Reading the interface between a minibinder and HisH

HisH is the subunit of bacterial imidazole glycerol phosphate synthase that releases ammonia from glutamine during histidine biosynthesis. The site considered here is built mostly from loops. It includes a nonpolar stretch formed by Val46, Pro119, Met121, Tyr145 and Val147, with the basic residues Arg17, Arg107, Lys117 and Lys188 around it.

Target sequence: MIGILDYGCGNINSVIRMIQKLGGTATKVSTAQEITAVDRLIIPGVGAFDHGMQQLHDRELLPVLEQFALQDKKPVLGICLGMQLMCRASQEGSLPGLGWIDAQVRRFQSTPERPLKIPHMGWSEVDVVKTNPLLQEGERRHRFYFVHAYKVEAACAQDVLATADYGGTFVAAFQRENVMGVQFHPEKSHQFGFGLMKNFMAEAV

Starting design, a 71-residue minibinder: VSPSLFIVLFHEVDDYFEDHYSEDDGLSDDEYIDIIEKVIKKYLKENGLEDEVSQEEIEEMAQEILEELFQ

Co-folded model of the target and the binder:
Amino acid sequence: MIGILDYGCGNINSVIRMIQKLGGTATKVSTAQEITAVDRLIIPGVGAFDHGMQQLHDRELLPVLEQFALQDKKPVLGICLGMQLMCRASQEGSLPGLGWIDAQVRRFQSTPERPLKIPHMGWSEVDVVKTNPLLQEGERRHRFYFVHAYKVEAACAQDVLATADYGGTFVAAFQRENVMGVQFHPEKSHQFGFGLMKNFMAEAV
Amino acid sequence: VSPSLFIVLFHEVDDYFEDHYSEDDGLSDDEYIDIIEKVIKKYLKENGLEDEVSQEEIEEMAQEILEELFQ
């Protein structure tokens, strides 16, 4: 049973449909009791960093999320905003993040020497920098759909699974033990996203 | 319009089309624009953001979303 956290920050139906197409069972979870009842958790989301963190605070979800991820060590995948909330902080906002990963969220910078369209929107290949369960070597090219205005920078190289390039290198995927995050949207990445989600669903409990 | 709000609206539109249309529905650009604007306006109304986004901004975002998703 895979829980998809519904904390008011995005439409989770595409993620649920993807899991169902892979033969899995997914359910919306929004209370501490519902979260405790699932074997795996996906923290999705789009939108502002502080809005996401404020929603977790207002719904009183932080203790159960910490229990699930840090104490029970059950598999957790953050997608886009969900990945960024796992970091310590963001230049987009002023609230502290969950702090599960020693990373920071920073602005893309457009300069005359390196003009960038912000947000970063479109398909990009990622460079796998570490053998890992999500982005396996025997698979097709690792090509995913990105739509984001801020990027993750990790303090610990050991946490980084893959990088991508958009006016500079940024963290496309990270993992510390059971806590995983991806900047891209598997639910919008066709066969490549299906491959990643299948791998997450196969992670040991 | 902030980048974060644009990204949210982009996802609302993309999800709407995934739920209600197929790639070969034969819609014209004008028909896409009409649907995109309606989705944006509904989201803004439901979230109390109507006064924060002008009609001109809605039209600009709709054209940008059309180009990204369908052109």
């Amino acid at each position: 049973m895979i829980g998809i956290l519904d904390y008011g920050c995005g439409n989770i139906n595409s993620v649920i449909r993807m899991i169902q197409k892979l033969g899995g069972t997914a359910t919306k979870v929004s209370t501490a009791q519902e979260i405790t009842a699932v074997d795996r958790l996906i923290i999705p989301g789009v939108g502002a960093f502080d809005h996401g963190m404020q929603q977790l605070h207002d719904r009183e979800l932080l203790p159960v999320l910490e229990q699930f991820a840090l104490q029970d060590k059950k598999p957790v995948l953050g997608i886009c905003l969900g990945m960024q909330l796992m970091c310590r902080a963001s230049q987009e906002g002023s609230l502290p993040g969950l702090g599960w990963i020693d990373a920071q969220v920073r602005r893309f910078q457009s300069t005359p020497e390196r003009p960038l369209k912000i947000p970063h929107m479109g398909w990009s290949e990622v460079d796998v920098v570490k053998t890992n369960p999500l982005l396996q070597e025997g698979e097709r090219r690792h090509r995913f759909y990105f739509v984001h205005a801020y990027k993750v920078e990790a303090a610990c190289a050991q946490d980084v699974l893959a990088t991508a390039d958009y006016g500079g290198t940024f963290v496309a995927a990270f993992q510390r033990e059971n806590v995983m995050g991806v900047q891209f949207h598997p639910e919008k990445s066709h066969q490549f996203g299906f491959g990643l989600m299948k791998n997450f669903m196969a992670e040991a409990v | 319009v902030s980048p974060s709000l644009f990204i949210v609206l982009f996802h609302e539109v993309d999800d709407y089309f995934e739920d209600h249309y197929s790639e070969d529905d034969g819609l014209s650009d004008d028909e896409y624009i009409d649907i995109i604007e309606k989705v944006i306006k509904k989201y803004l109304k439901e979230n109390g953001l109507e006064d924060e986004v002008s009609q001109e901004e809605i039209e600009e975002m709709a054209q940008e979303i059309l180009e990204e998703l369908f052109q």

The binder lays its first helix across the site, with some contact from its third. All structures here are models, so every effect on binding is a prediction rather than a measurement. Each variant is compared with the reference, the best design so far, and edits always refer to binder residues.

Phe10His is predicted to bind much more weakly than the starting design. In the first helix, Phe10 rests against the target's Met121, Tyr145 and Val147, while histidine keeps only Met121. A new backbone hydrogen bond from binder Gln71 to target His190 does not make up for it. The smaller, more polar ring probably covers this patch poorly.

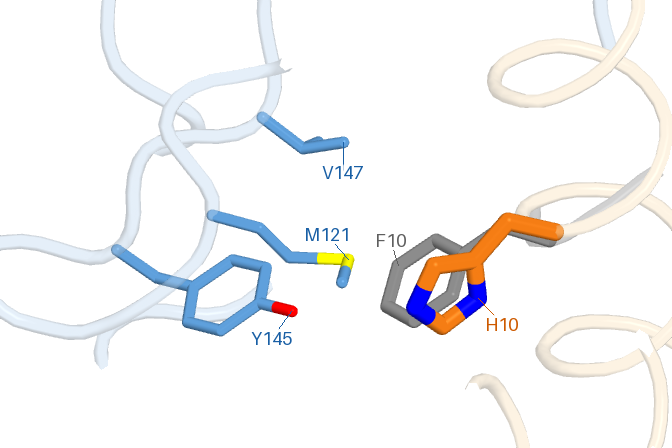
Phe10His beside target Met121, Tyr145 and Val147, with the old side chain in gray, the new one in orange and target residues in blue. These views use one predicted model apiece and draw its polar contacts as dashes; the text goes by what most predictions agree on, which may be fewer bonds.

Glu68Met, in the third helix, weakens predicted binding. Both side chains touch the target's Met121, but only glutamate hydrogen-bonds to its Tyr145. Losing that bond or the negative charge could explain the result.

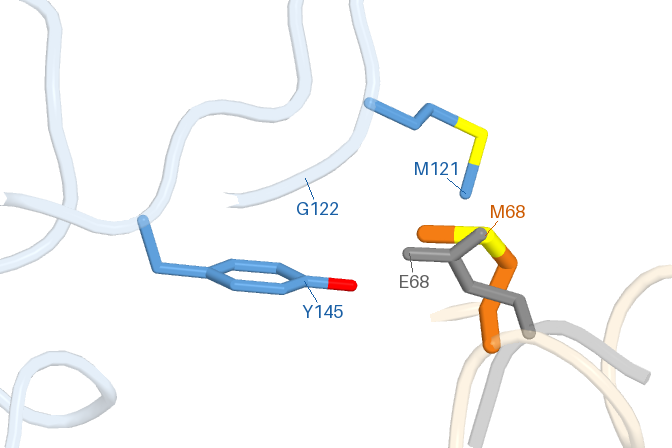
Glu68Met with target Met121, Gly122 and Tyr145.

Ile7Thr is predicted to destabilize the complex. Isoleucine reaches the target's Pro119, Val147, His148 and Ala149, whereas threonine retains just Val147, although binder Pro3 picks up target Ile118. Threonine is shorter and brings a hydroxyl into largely nonpolar surroundings, a likely cost.

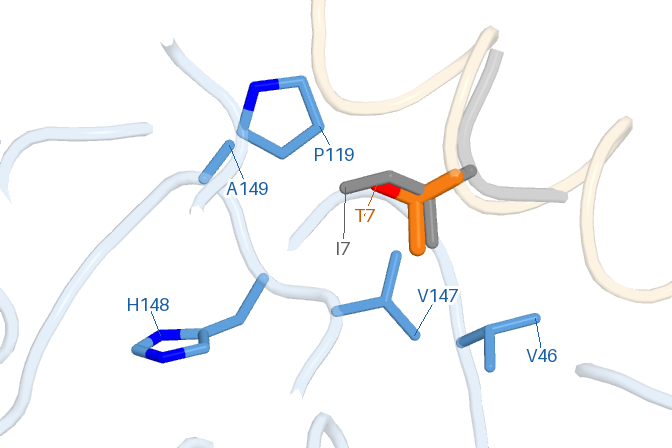
Ile7Thr with target Val46, Pro119, Val147, His148 and Ala149.

With Phe6Asp+Phe10Arg, predicted binding is far weaker. The two rings together covered the target's Pro119, Met121, Tyr145 and Val147, and without them the model cannot place the binder reliably. Two charges on a greasy surface are plausibly to blame, but their shares cannot be separated.

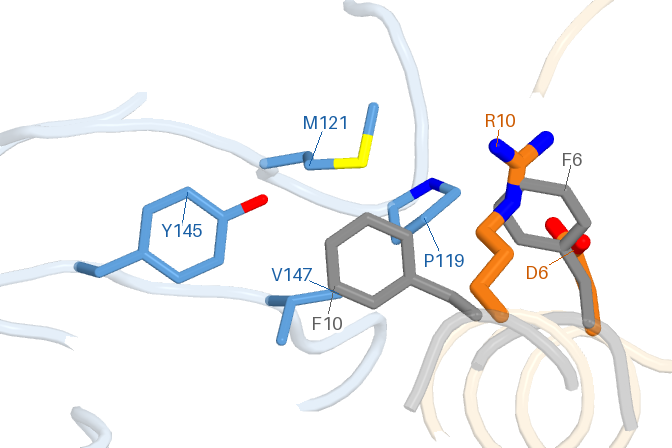
Phe6Asp+Phe10Arg with target Pro119, Met121, Tyr145 and Val147.

Pro3Asp is predicted to bind more tightly. Near the start of the first helix, proline only grazed the target's Ala149. Aspartate sits against that residue and forms a salt bridge with target Arg107, which appears to outweigh a lost hydrogen bond between binder Ser4 and target Glu92. This variant becomes the reference, so Asp3 is carried forward.

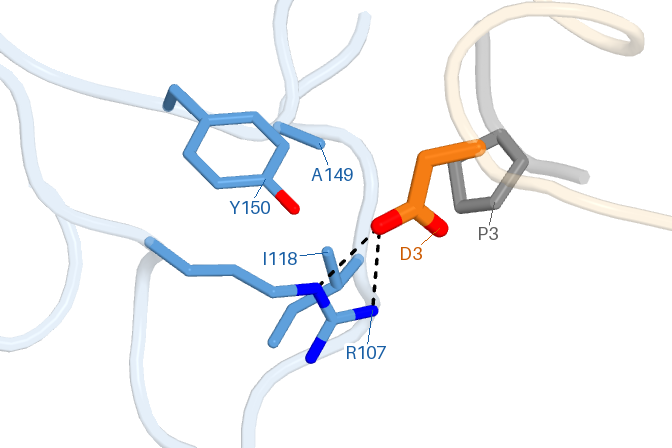
Pro3Asp with target Arg107, Ile118, Ala149 and Tyr150.

For Ile7Thr+Asp14Ser, the predicted effect is negative. Threonine only brushes the target's Val46 and Val147, giving up isoleucine's packing. Serine reduces the salt bridge with target Lys188 to a hydrogen bond, while binder Glu18 gains a bridge to that lysine. Since Ile7Thr was already unfavorable alone, the serine's own effect is unclear.

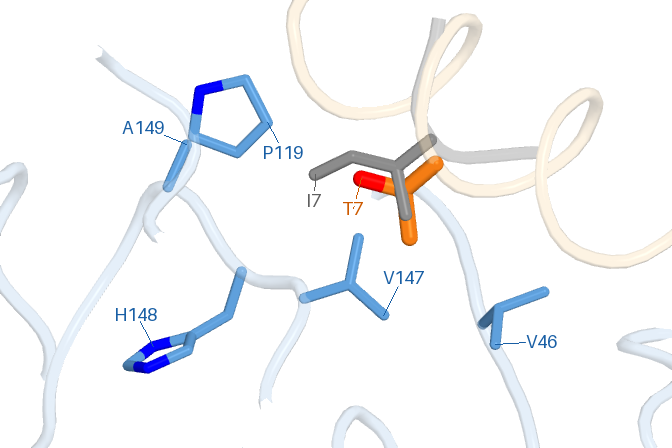
Ile7Thr, from Ile7Thr+Asp14Ser, with target Val46, Pro119, Val147, His148 and Ala149.

Asp3Trp+Phe6Arg leaves predicted binding about the same. Tryptophan trades the bridge to target Arg107 for packing against Ile118, Ala149 and Tyr150. Arginine finds no lasting partner where Phe6 touched target Pro119 and Met121. Elsewhere, binder Ile7 gains target Ala149, and binder Glu64 loses its bridge to target Lys117. The new packing may offset the losses, though neither edit is isolated. The reference stays.

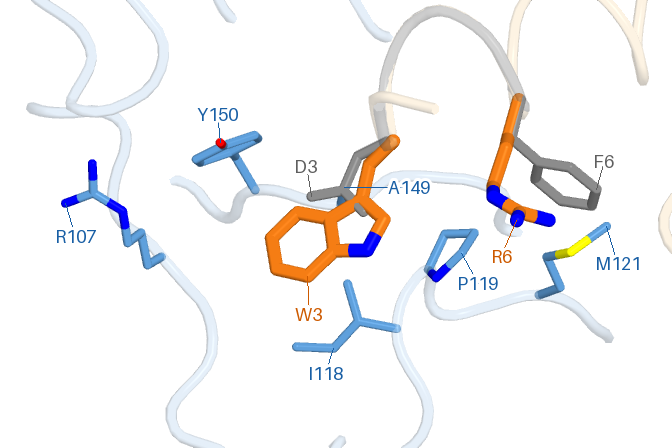
Asp3Trp+Phe6Arg with target Arg107, Ile118, Pro119, Met121, Ala149 and Tyr150.

His11Met also has a roughly neutral predicted effect and is not kept. Methionine preserves histidine's contacts with target Val46, His185 and Lys188 but drops Val147. Other contacts shift too: binder Glu68 loses its bond to target Tyr145 and replaces Glu64 as the partner of target Lys117. A flexible side chain of similar size seems able to fill this space.

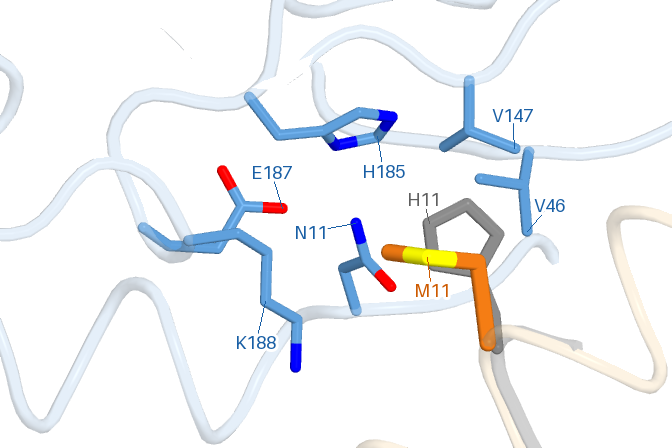
His11Met with target Asn11, Val46, Val147, His185, Glu187 and Lys188.

Asp3Ala+Asp14Glu is predicted to destabilize the complex substantially. Alanine cannot pair with target Arg107 and makes only glancing contact with Pro119 and Ala149. Glutamate keeps the bridge to target Lys188, yet binder Phe10 loses target Val147 and binder Glu68 loses its bond to Tyr145. The missing charge at position 3 may matter, and the longer acid at 14 may nudge the helix, but neither can be singled out.

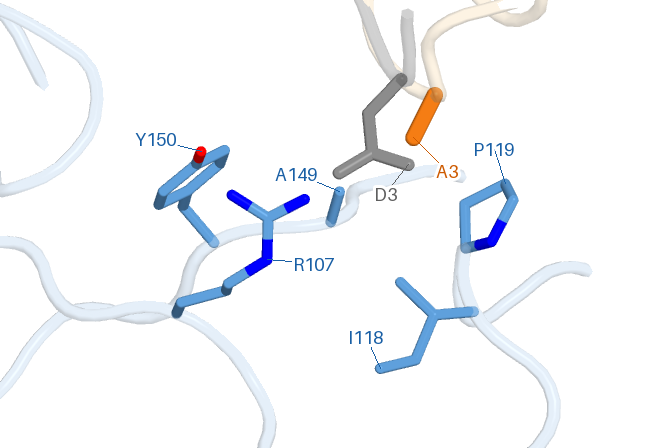
Asp3Ala, from Asp3Ala+Asp14Glu, with target Arg107, Ile118, Pro119, Ala149 and Tyr150.

Asp19Asn makes little difference to predicted binding, and the reference is unchanged. The neutral amide turns a salt bridge with target Arg17 into a faint contact. This pair lies toward the end of the first helix, where exposure to water may limit its value.

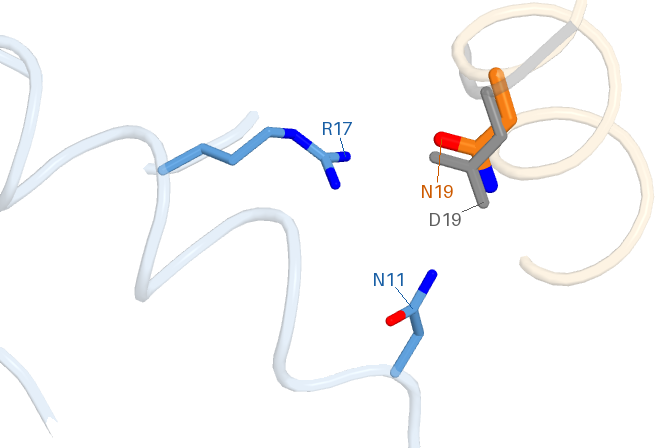
Asp19Asn with target Asn11 and Arg17.

With Ile7Val+Leu69Arg, predicted binding is stronger. Valine lets go of target His148 but holds Pro119 and Val147, and unlike the similarly shaped threonine it is entirely nonpolar. In the third helix, Leu69 had no consistent target contact, while arginine lies against target Tyr145, a ring that suits its long chain and flat charged tip. Binder Asp3 also gains target Tyr150. Binder Glu68 loses its bond to Tyr145, so that bond is apparently dispensable. The credit belongs to the pair, and both edits join Asp3 in the new reference.

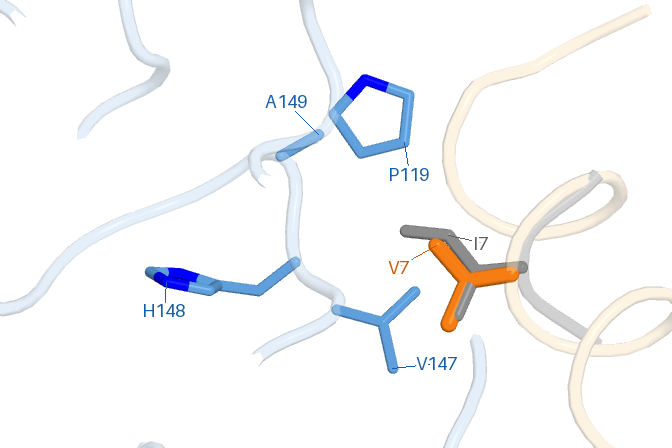
Ile7Val, from Ile7Val+Leu69Arg, with target Pro119, Val147, His148 and Ala149.

Asp14Leu is predicted to bind more weakly. Leucine still touches target Lys188 but cannot form aspartate's salt bridge, and binder Asp3 loses target Tyr150. Nonpolar contact appears a poor substitute for charge pairing here.

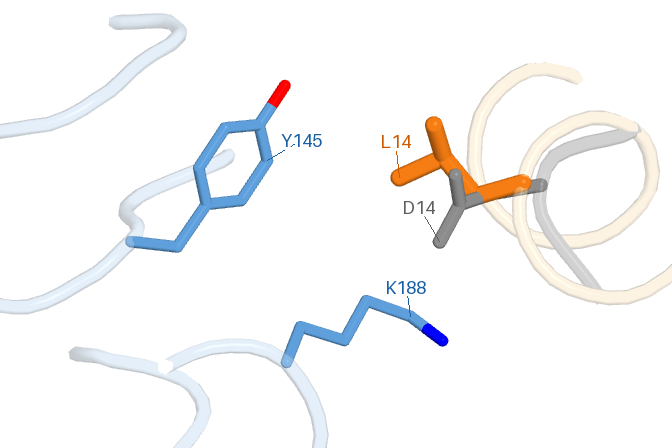
Asp14Leu with target Tyr145 and Lys188.

Phe6Gln+His11Met has a negative predicted effect. Glutamine keeps target Pro119 but loses Met121. Methionine gives up target Val46 and the hydrogen bond that histidine makes to His185 in this reference. Gains elsewhere, including a bridge from binder Glu18 to target Lys188, do not compensate. The earlier tolerance of His11Met casts suspicion on the glutamine, but the background has changed, so either could contribute.

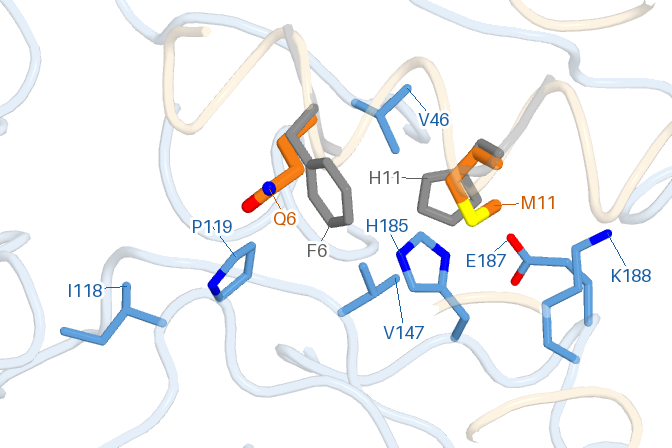
Phe6Gln+His11Met with target Val46, Ile118, Pro119, Val147, His185, Glu187 and Lys188.

Phe10His, now on the updated reference, again makes predicted binding much weaker. This time histidine keeps all three target partners, Met121, Tyr145 and Val147, and adds a hydrogen bond to Tyr145, while binder Asp3 loses target Tyr150. The contacts alone do not explain so large a drop. The cost of removing a polar ring from water may be responsible.

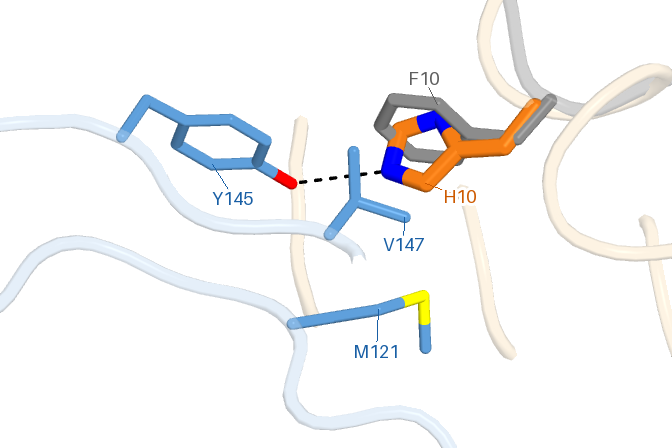
Phe10His with target Met121, Tyr145 and Val147.

Phe10His+Glu18Asp is likewise predicted to bind far more weakly. Histidine makes the same contacts as in the previous variant. Binder Glu18 only skims target Ser14 and Arg17 in the reference, and aspartate skims just Ser14. Phe10His alone is enough to account for a large loss, so little can be concluded about position 18.

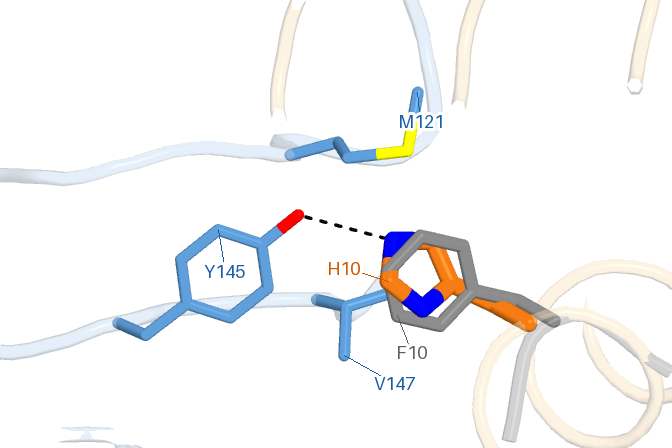
Phe10His, from Phe10His+Glu18Asp, with target Met121, Tyr145 and Val147.

For Glu64Asp, predicted binding is essentially unchanged, and the edit is not carried forward. The shorter acid in the third helix loses packing against target Lys117 and Met121 but keeps the salt bridge to Lys117, which may be the more useful interaction.

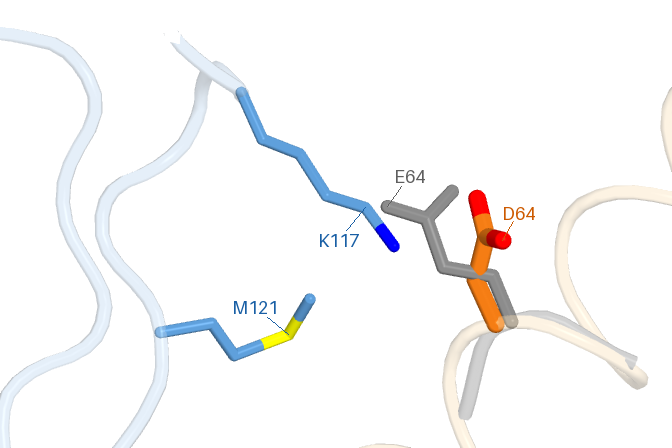
Glu64Asp with target Lys117 and Met121.

Glu18Asp+Glu64Asp is predicted to destabilize the complex. Asp64 again keeps only its bridge to target Lys117, while Asp18 retains a light touch on target Arg17 and loses Ser14. Because Glu64Asp alone was neutral, position 18 or the combination is implicated. Such faint contacts explain little, though aspartate's lower preference for helices could play a part.

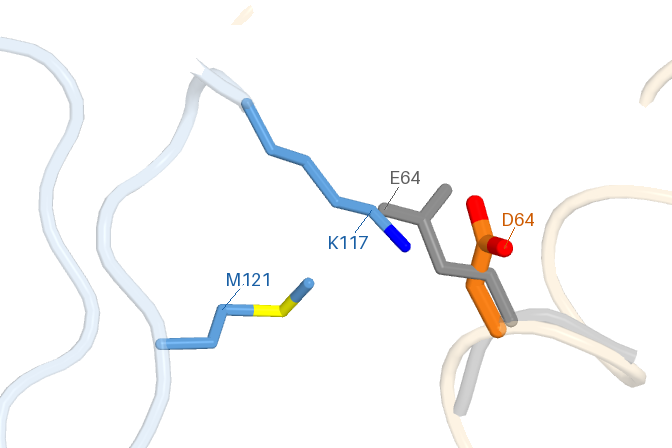
Glu64Asp, from Glu18Asp+Glu64Asp, with target Lys117 and Met121.

The best design overall is the start plus Pro3Asp+Ile7Val+Leu69Arg. It is predicted to bind much more tightly than the starting design, and its interface is modeled with confidence.

Final sequence: VSDSLFVVLFHEVDDYFEDHYSEDDGLSDDEYIDIIEKVIKKYLKENGLEDEVSQEEIEEMAQEILEERFQ

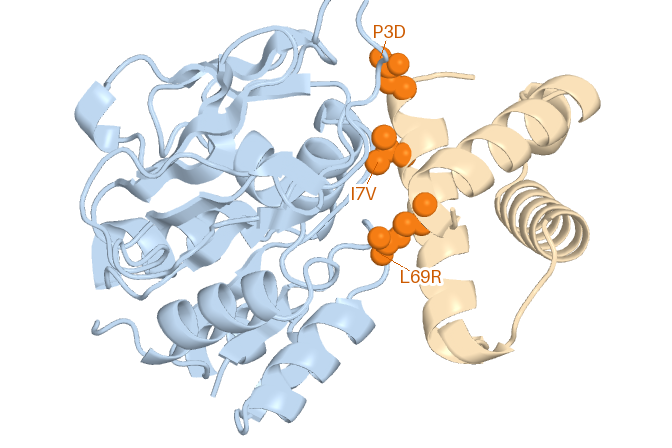
The whole final complex, with the target in pale blue, the binder in pale orange and the side chains that differ from the start as orange spheres.

For this target, the predictions favor a nonpolar helix face bordered by acids. The clearest preference is phenylalanine at binder position 10, over target Met121, Tyr145 and Val147. Position 7 suits isoleucine or valine against target Pro119 and Val147. Phe6 extends that surface, although its loss was tolerated alongside Trp3, and position 11 accepts histidine or, in one background, methionine.

Around this core, the models favor binder Asp3 facing target Arg107, Asp14 facing Lys188, and an acid at 64 plus Glu68 near Lys117. Arg69 against target Tyr145 is favored together with Val7, while the charge at binder position 19 seems optional. The predictions argue against histidine at 10, threonine at 7, charges at both 6 and 10, nonpolar replacements at 14 or 68, and shortening the acids at 18 and 64 together.